The target was a DUF7793 domain-containing protein from an Anaerolineales bacterium.

Target sequence: MPELTETSYGRIYQHDNGIIYIHVNDNVSLDLPDAIQIVADIRAFDSSGKARLLVVQGANNDMSFAAQTHLSKAKVLECFALVVQSRLQAEVAQFFVNLMKMFRSSFEMRIFYQLIPAETWLTQFHE

Starting nanobody, numbered sequentially along the chain: QVQLQESGGGLVQAGGSLRLSCAASGNISSNDIMGWYRQAPGKEREFVAAINSEGITNYADSVKGRFTISRDNAKNTVYLQMNSLKPEDTAVYYCASLQRDYWGQGTQVTVSS

Folding the sequences together gives this model.
């Protein structure tokens, strides 16, 4: 069973396949300290700088611009799959994609509506 | 309890302009993303424009260059400036809080040829 870490932003663990999973809490506002902790937690599970991350979005939450900026500049990932539950969450996620392009992020991000396609993309990711 | 109230709709000739306003009341998060959607008769509700807390915007391709979304955080108000209006812009326009899933009642925009 993967070791689960409970945090203020949600739950994080690394699966046997090497993918790091984050399940974001419902009803939270995430700020810069949360973003700093997320990056530190990812690095603790995978120090390569090329972690593969799967995030399951929670309901009714948001993230400050400072937090988004910190995550978009992070140097700990090579790819990031976000699993969303609605079209509105997908529209919100498009702002993150645009911010990543603005800051020329070192990782690729994709949005999915289902867990299995997200996992498939991450396991098959090359480069 | 958040309520969104649209205003500024109406009848306008093709090529004309309208400015929609959306006033938010209640405890809306300063991190929220606000947007405009529209629904024409017999069609699905479609995305028009959205703006985040820092003023970064996203637009549907069909309105780029013609519509401008803006916000006044001090007044909790979002605006949609609509220029070069076309008959195909005729719809009920809805203001939305995208991260919190709140919707206004809608305001009618009718563009005559």
């Amino acid at each position: 069973m993967p070791e689960l870490t409970e945090t203020s932003y949600g739950r994080i663990y690394q699966h046997d396949n090497g993918i790091i999973y984050i399940h974001v809490n419902d009803n939270v506002s995430l700020d810069l300290p949360d973003a700093i902790q997320i990056v530190a937690d990812i690095r603790a599970f995978d120090s390569s700088g090329k972690a593969r991350l799967l995030v399951v979005q929670g309901a009714n939450n948001d993230m400050s611009f400072a937090a988004q900026t910190h995550l978009s500049k992070a140097k700990v990932l090579e790819c990031f799959a976000l699993v969303v539950q609605s079209r509105l969450q997908a529209e919100v996620a498009q702002f993150f994609v645009n911010l990543m392009k603005m800051f020329r992020s070192s990782f690729e991000m994709r949005i999915f509506y289902q867990l299995i396609p997200a996992e498939t993309w991450l396991t098959q990711f090359h480069e | 309890q958040v309520q969104l109230q649209e205003s500024g709709g109406g009848l306008v000739q093709a090529g004309g302009s309208l400015r929609l306003s959306c006033a938010a009341s209640g405890n809306i998060s300063s991190n929220d993303i606000m947007g405009w959607y529209r629904q024409a008769p017999g069609k699905e509700r479609e995305f028009v424009a959205a703006i985040n807390s820092e003023g970064i915007t996203n637009y549907a391709d069909s309105v780029k260059g013609r519509f401008t979304i803006s916000r006044d955080n001090a007044k909790n108000t979002v605006y949609l400036q609509m220029n070069s209006l076309k008959p195909e812009d005729t719809a009920v326009y809805y203001c939305a809080s995208l991260q919190r899933d709140y919707w206004g009642q809608g305001t009618q925009v009718t563009v005559s040829s």

Every structure and binding outcome here came from computation rather than experiment.

The first variant, R100D, was predicted to be a far worse binder than its parent, the starting nanobody. R100, in the binder's CDR3, had formed a salt bridge with target D62 and hydrogen bonds to target S29 and N60. With aspartate there, no reliable pose emerged. The substitution shortened the side chain and reversed its charge, probably turning attraction to D62 into repulsion.

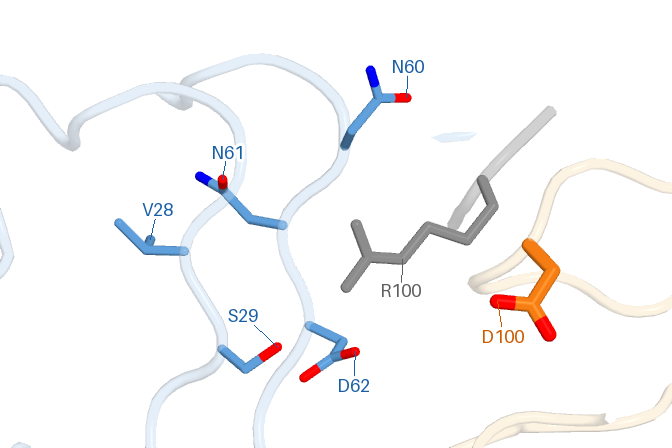
R100D near target S29, N60 and D62, with the old side chain in gray, the new one in orange and target residues in blue. Each close-up shows one of several predicted models, with close polar atoms joined by dashes; the text goes by what most predictions agree on, which may be fewer bonds.

The next change was L98R, and the modelled hold on the target became much looser. The binder's L98, also in CDR3, had rested against V92 on a target helix, and the arginine variant could not be placed with confidence. Target E91 lay nearby as a possible charge partner, but the site seemed to favor a nonpolar side chain.

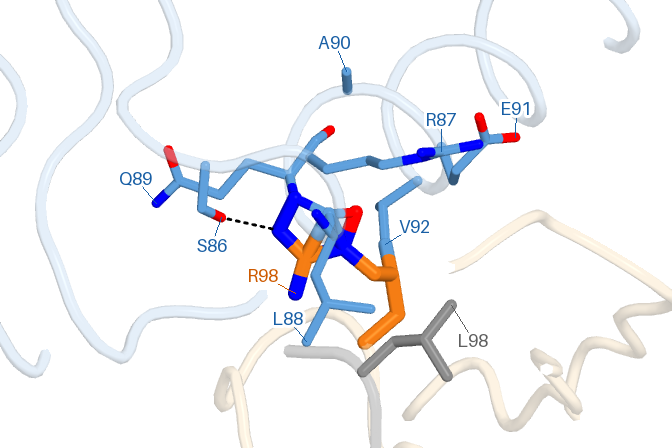
L98R beside the target stretch from S86 to V92.

The binder with S29Q+E54V+L98V was a far weaker predicted hit than the parent. In the parent, S29 in CDR1 hydrogen-bonded to target D62, E54 in CDR2 lay against target F65, and L98 touched target V92. Changing all three left no dependable pose, so the loss could not be assigned to any one substitution.

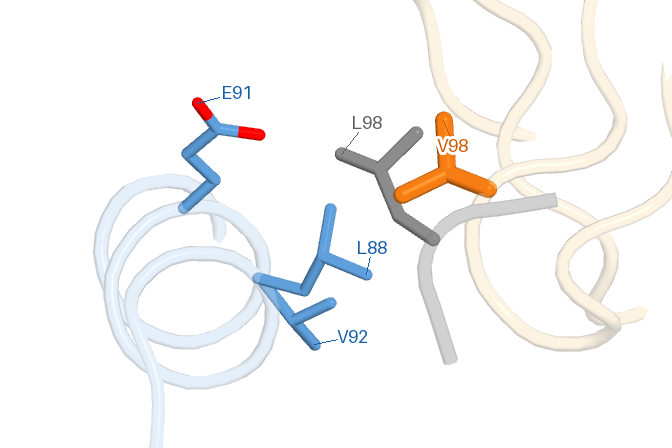
L98V with target L88, E91 and V92.

Compared with the parent, Q99D produced much looser computed binding. The binder's Q99 had sat between target D62 and V92, where a neutral amide could suit both an acidic and a nonpolar neighbor. Aspartate gave no convincing complex, plausibly because it was shorter and brought a negative charge close to D62.

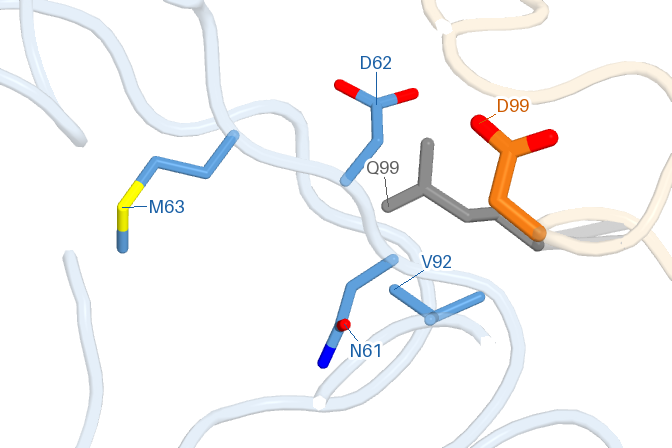
Q99D, laid onto the parent's pose, with target N61, D62, M63 and V92.

Applied to the starting nanobody, L98M was predicted to be strongly beneficial, and this variant became the parent. Where leucine had touched only target V92, methionine also reached L88 and E91. Its longer, flexible side chain probably fitted more of the helix while keeping the site nonpolar. The gain came even though binder R45 lost a backbone hydrogen bond to target R87, and binder D32 now sat near the like charge of target D62.

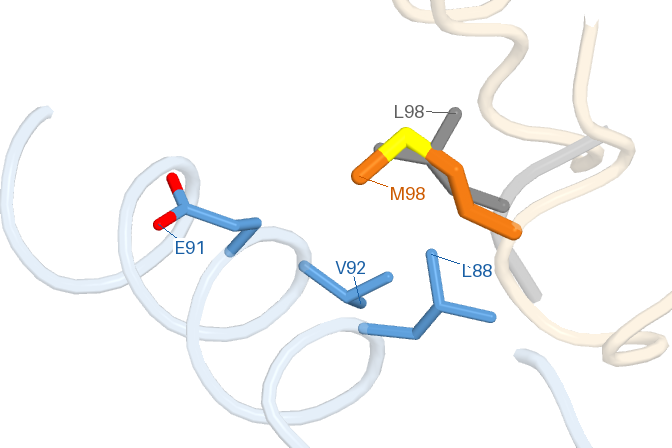
L98M with target L88, E91 and V92.

M98L+R100N+D101G was probably a far worse binder than this new parent. Leucine at 98 touched only target E91. N100 merely grazed target N60 and D62, giving up arginine's salt bridge and hydrogen bonds, and G101 all but lost contact with target L88. Binder Q99 gained a hydrogen bond to the backbone of target M63, and D32 no longer crowded D62. Losing the arginine was a likely cause of the decline, though all three positions had shed contacts.

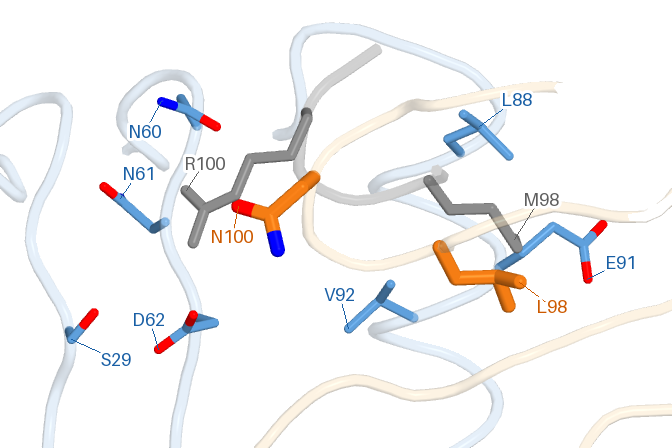
R100N and M98L with target N60, D62, L88, E91 and V92.

With D32S+I56L+D101E, the predicted hold tightened, and all three substitutions were carried forward. Serine at 32 in CDR1 made no lasting target contact, but it removed a negative charge from beside target D62. The longer E101 still touched target L88 and added a backbone hydrogen bond with N60, while binder R100 lost one of its bonds to that residue. In CDR2, L56 kept isoleucine's contact with target F95 but dropped F65. Relief of charge repulsion was a reasonable explanation, although no substitution was tested alone.

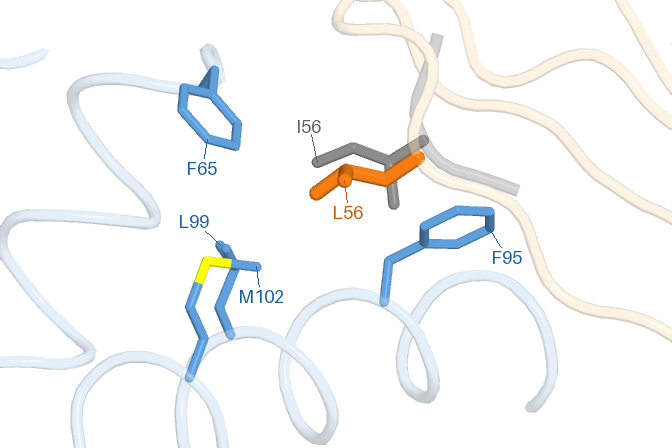
I56L with target F65, F95, L99 and M102.

The binder carrying I33Y+I51F+N52Y came out as a much weaker hit in the modelling. I33 had touched target F95, and tyrosine added V92 and a hydrogen bond to Q68. Y52 stayed on F95, while F51 lost isoleucine's marginal contact with it. The pose shifted, however, and binder S29 and N31 both lost their hydrogen bonds to target D62. The added aromatic bulk may have pushed the nanobody out of position, costing more than the new contacts were worth.

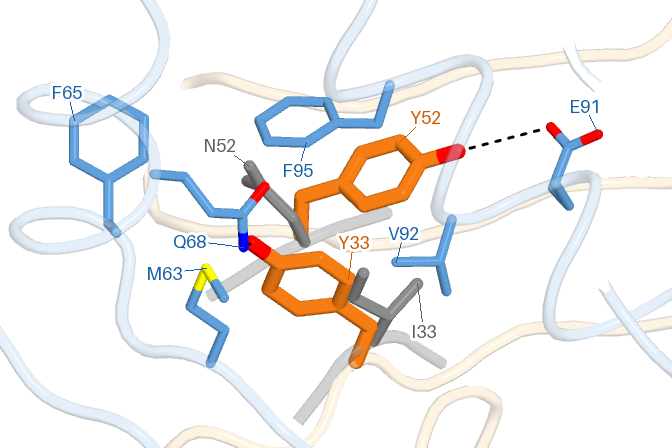
I33Y and N52Y with target F65, Q68, V92 and F95.

Relative to the parent, S29G+N52I gave far looser predicted binding. Glycine lacked the hydroxyl with which binder S29 had bonded to target D62. Isoleucine at 52 kept asparagine's contact with target F95 and added F65. Elsewhere, binder F47 came off target E91, and binder E101 traded its bond with target N60 for one with S86. Extra nonpolar contact did not appear to offset these disruptions, though the two substitutions could not be judged separately.

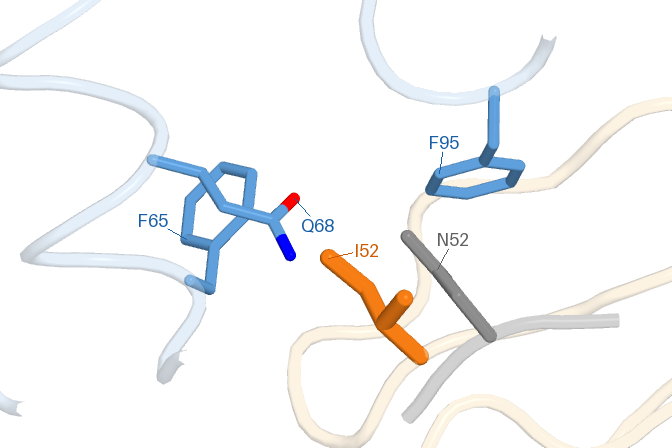
N52I with target F65, Q68 and F95.

L56M+M98L was predicted to benefit binding, and this variant became the parent. L56 had touched only target F95, whereas methionine spread across F65, F95, L99 and M102, a hydrophobic patch well suited to a long, flexible side chain. Back at 98, leucine kept target E91 and V92 but let go of L88, and binder E101 lost its backbone bond with target N60. Since methionine had earlier beaten leucine at 98, M56 was the likelier source of the gain, though it was not tested alone.

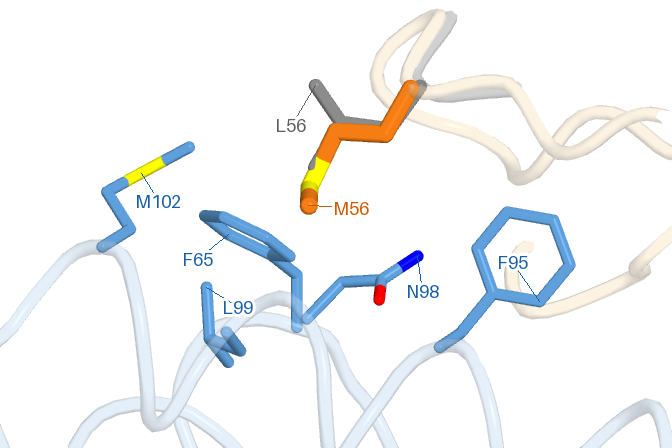
L56M with target F65, F95, L99 and M102.

N31D+L98D was probably a much worse binder, and it yielded no trustworthy pose. In the parent, N31 in CDR1 hydrogen-bonded to target D62 and lay along M63 and S64, while L98 covered target E91 and V92. Each substitution put an acid beside a target acid, and the second also removed a nonpolar contact. Either could have been enough.

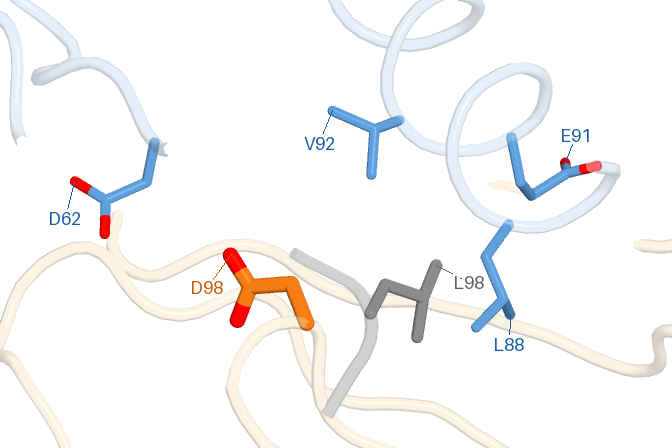
L98D, laid onto the parent's pose, with target D62, L88, E91 and V92.

The change A50L+Q99N+E101Y greatly loosened the computed hold. The pose shifted, and all three positions found new partners on the target. Position 50 in CDR2 went from F95 to N98 and M102, position 99 left D62 and V92 to bond with the backbone of F65, and position 101 moved from L88 to D62, M63 and V92. Binder S29 lost its bond to D62, and N31 lost its packing against D62 and M63. The larger side chains at 50 and 101 may not have fitted the original arrangement.

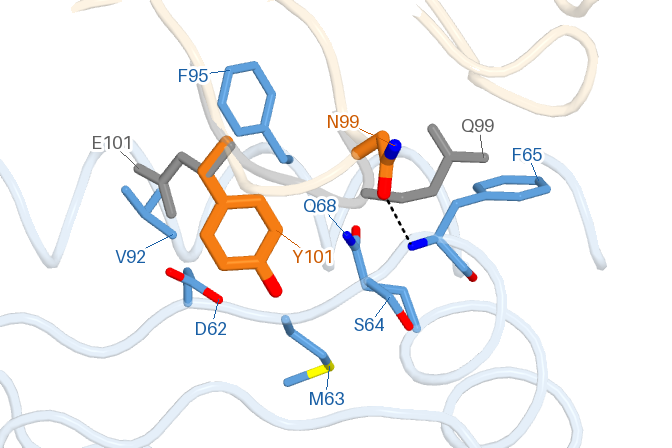
Q99N and E101Y, with the parent laid onto the new pose, near target D62, M63, F65 and V92.

The binder with N58S+E101D was a weaker predicted hit than the parent. N58 in CDR2 had hydrogen-bonded to target E91 while touching F95, and the shorter serine kept only the F95 contact. Aspartate at 101 touched target L88 just as glutamate had. The missing hydrogen bond was the most visible difference, but shortening 101 could also have contributed.

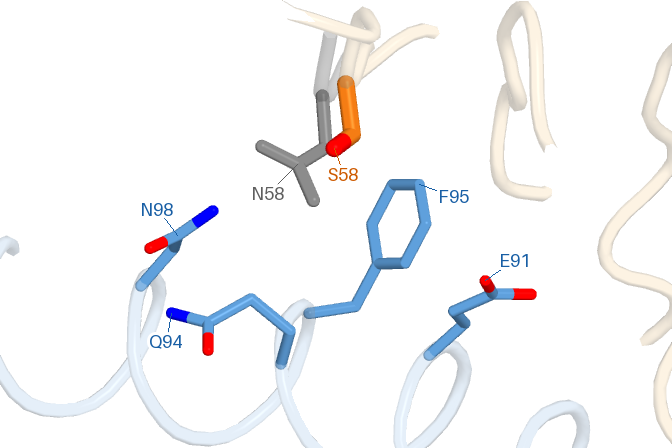
N58S with target E91, Q94, F95 and N98.

L98V on its own produced looser modelled binding than the parent. Valine lost leucine's contacts with target E91 and V92 and touched L88 instead, while Y37 in the binder's framework picked up packing and a hydrogen bond with E91. Staying nonpolar was apparently not enough here, since valine seemed too short to cover V92 as leucine and methionine had.

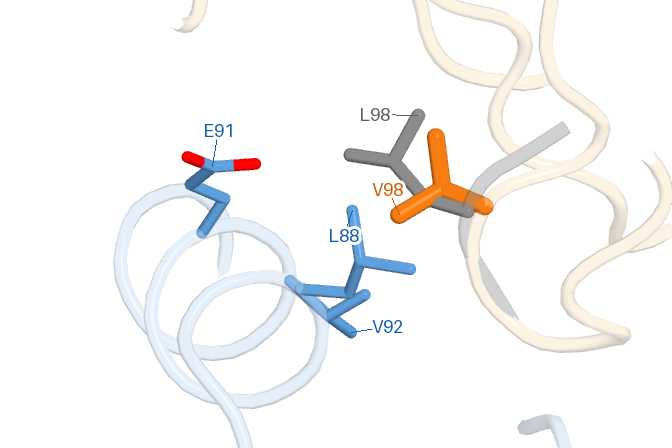
L98V with target L88, E91 and V92.

Applied to the same parent, E54F+L98N was predicted to be highly detrimental. Binder E54 had lain against target F65, so phenylalanine might have offered an aromatic pairing, but no credible pose emerged to show one. Asparagine at 98 was close to leucine in size, yet polar and so a poor partner for target V92. That fitted the earlier results at 98, without clearing E54F.

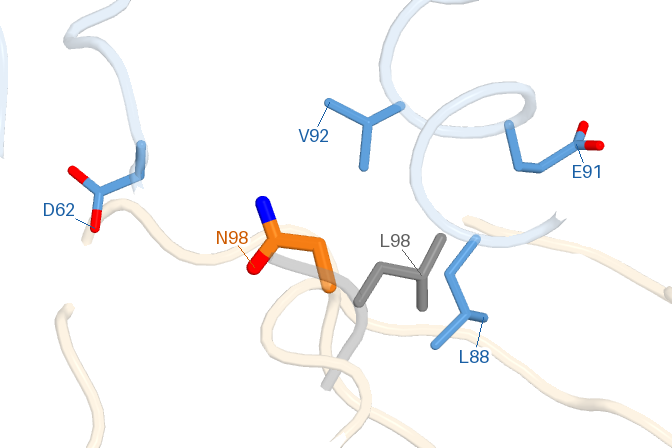
L98N, laid onto the parent's pose, with target D62, L88, E91 and V92.

Q99H was probably a far worse binder than the parent. Histidine kept glutamine's contacts with target D62 and V92 and even added a hydrogen bond to the backbone of target N61. The contacts did not explain so large a drop.

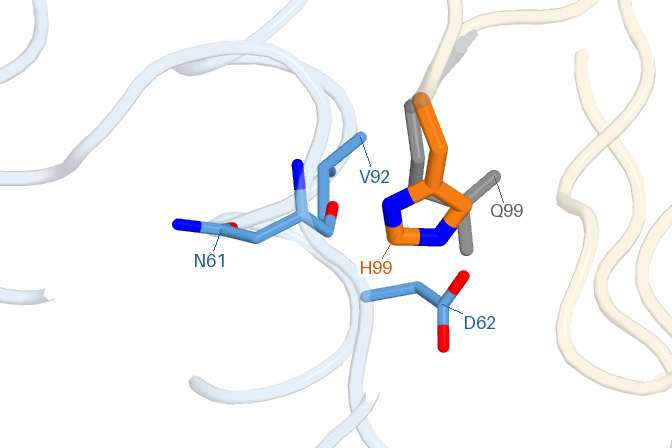
Q99H with target N61, D62 and V92.

With E54D+N58H, the predicted hold on the target was looser. The shorter acid at 54 still touched target F65. Histidine at 58 lay against target Q94 and F95 but lacked asparagine's hydrogen bond to E91. Both substitutions tried at 58 had lost that bond and fared worse, which suggested it mattered, although each came with a second change.

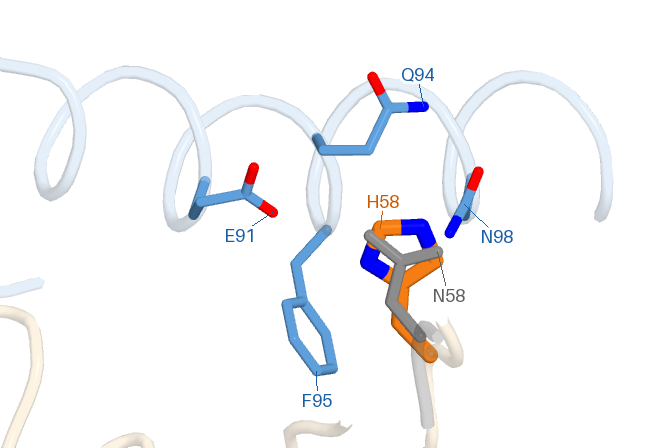
N58H with target E91, Q94, F95 and N98.

The best design overall was the one reached with L56M+M98L. It differed from the starting nanobody by D32S+I56M+D101E, with position 98 back at leucine. It was predicted to bind far better than the start, with a confidently modelled interface.

Final sequence: QVQLQESGGGLVQAGGSLRLSCAASGNISSNSIMGWYRQAPGKEREFVAAINSEGMTNYADSVKGRFTISRDNAKNTVYLQMNSLKPEDTAVYYCASLQREYWGQGTQVTVSS

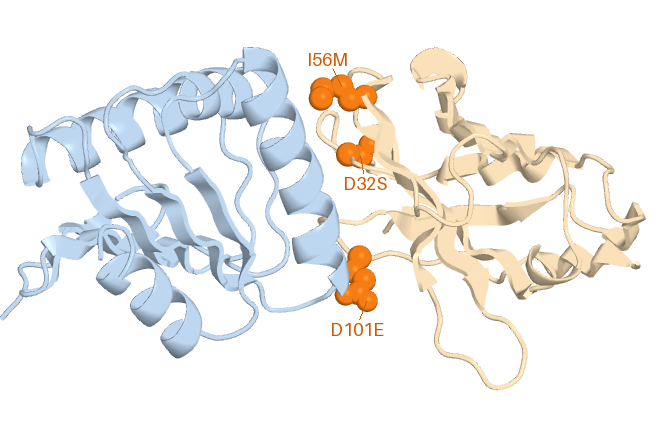
The final complex, with the target in pale blue, the binder in pale orange and the side chains that differed from the start as orange spheres.

Taken together, the predictions favored a binder that met the target's loop around D62 with polar side chains and its helices with nonpolar ones. At the loop, that meant arginine at binder position 100 for the salt bridge, hydrogen-bond donors at 29 and 31, and glutamine at 99, where every replacement fared much worse. Variants that added an acid near D62 all did badly, and the best design had neutral serine at 32.

On the helices, the predictions favored leucine or methionine at binder position 98 to cover target V92, rather than a short, polar or charged residue. With less direct evidence, they favored methionine at 56 to span target F65, F95, L99 and M102, asparagine at 58 to bond with target E91, and glutamate at 101 beside target L88. The binder's framework completed the modelled interface, with Y37 and W103 on L88, F47 on E91 and E44 in a salt bridge with R87, though these positions were never varied.

Finally, the predictions favored keeping binder I33, A50 and N52 compact around target F95. Combinations that added bulk there gained local contacts, but shifted the pose and broke hydrogen bonds to D62.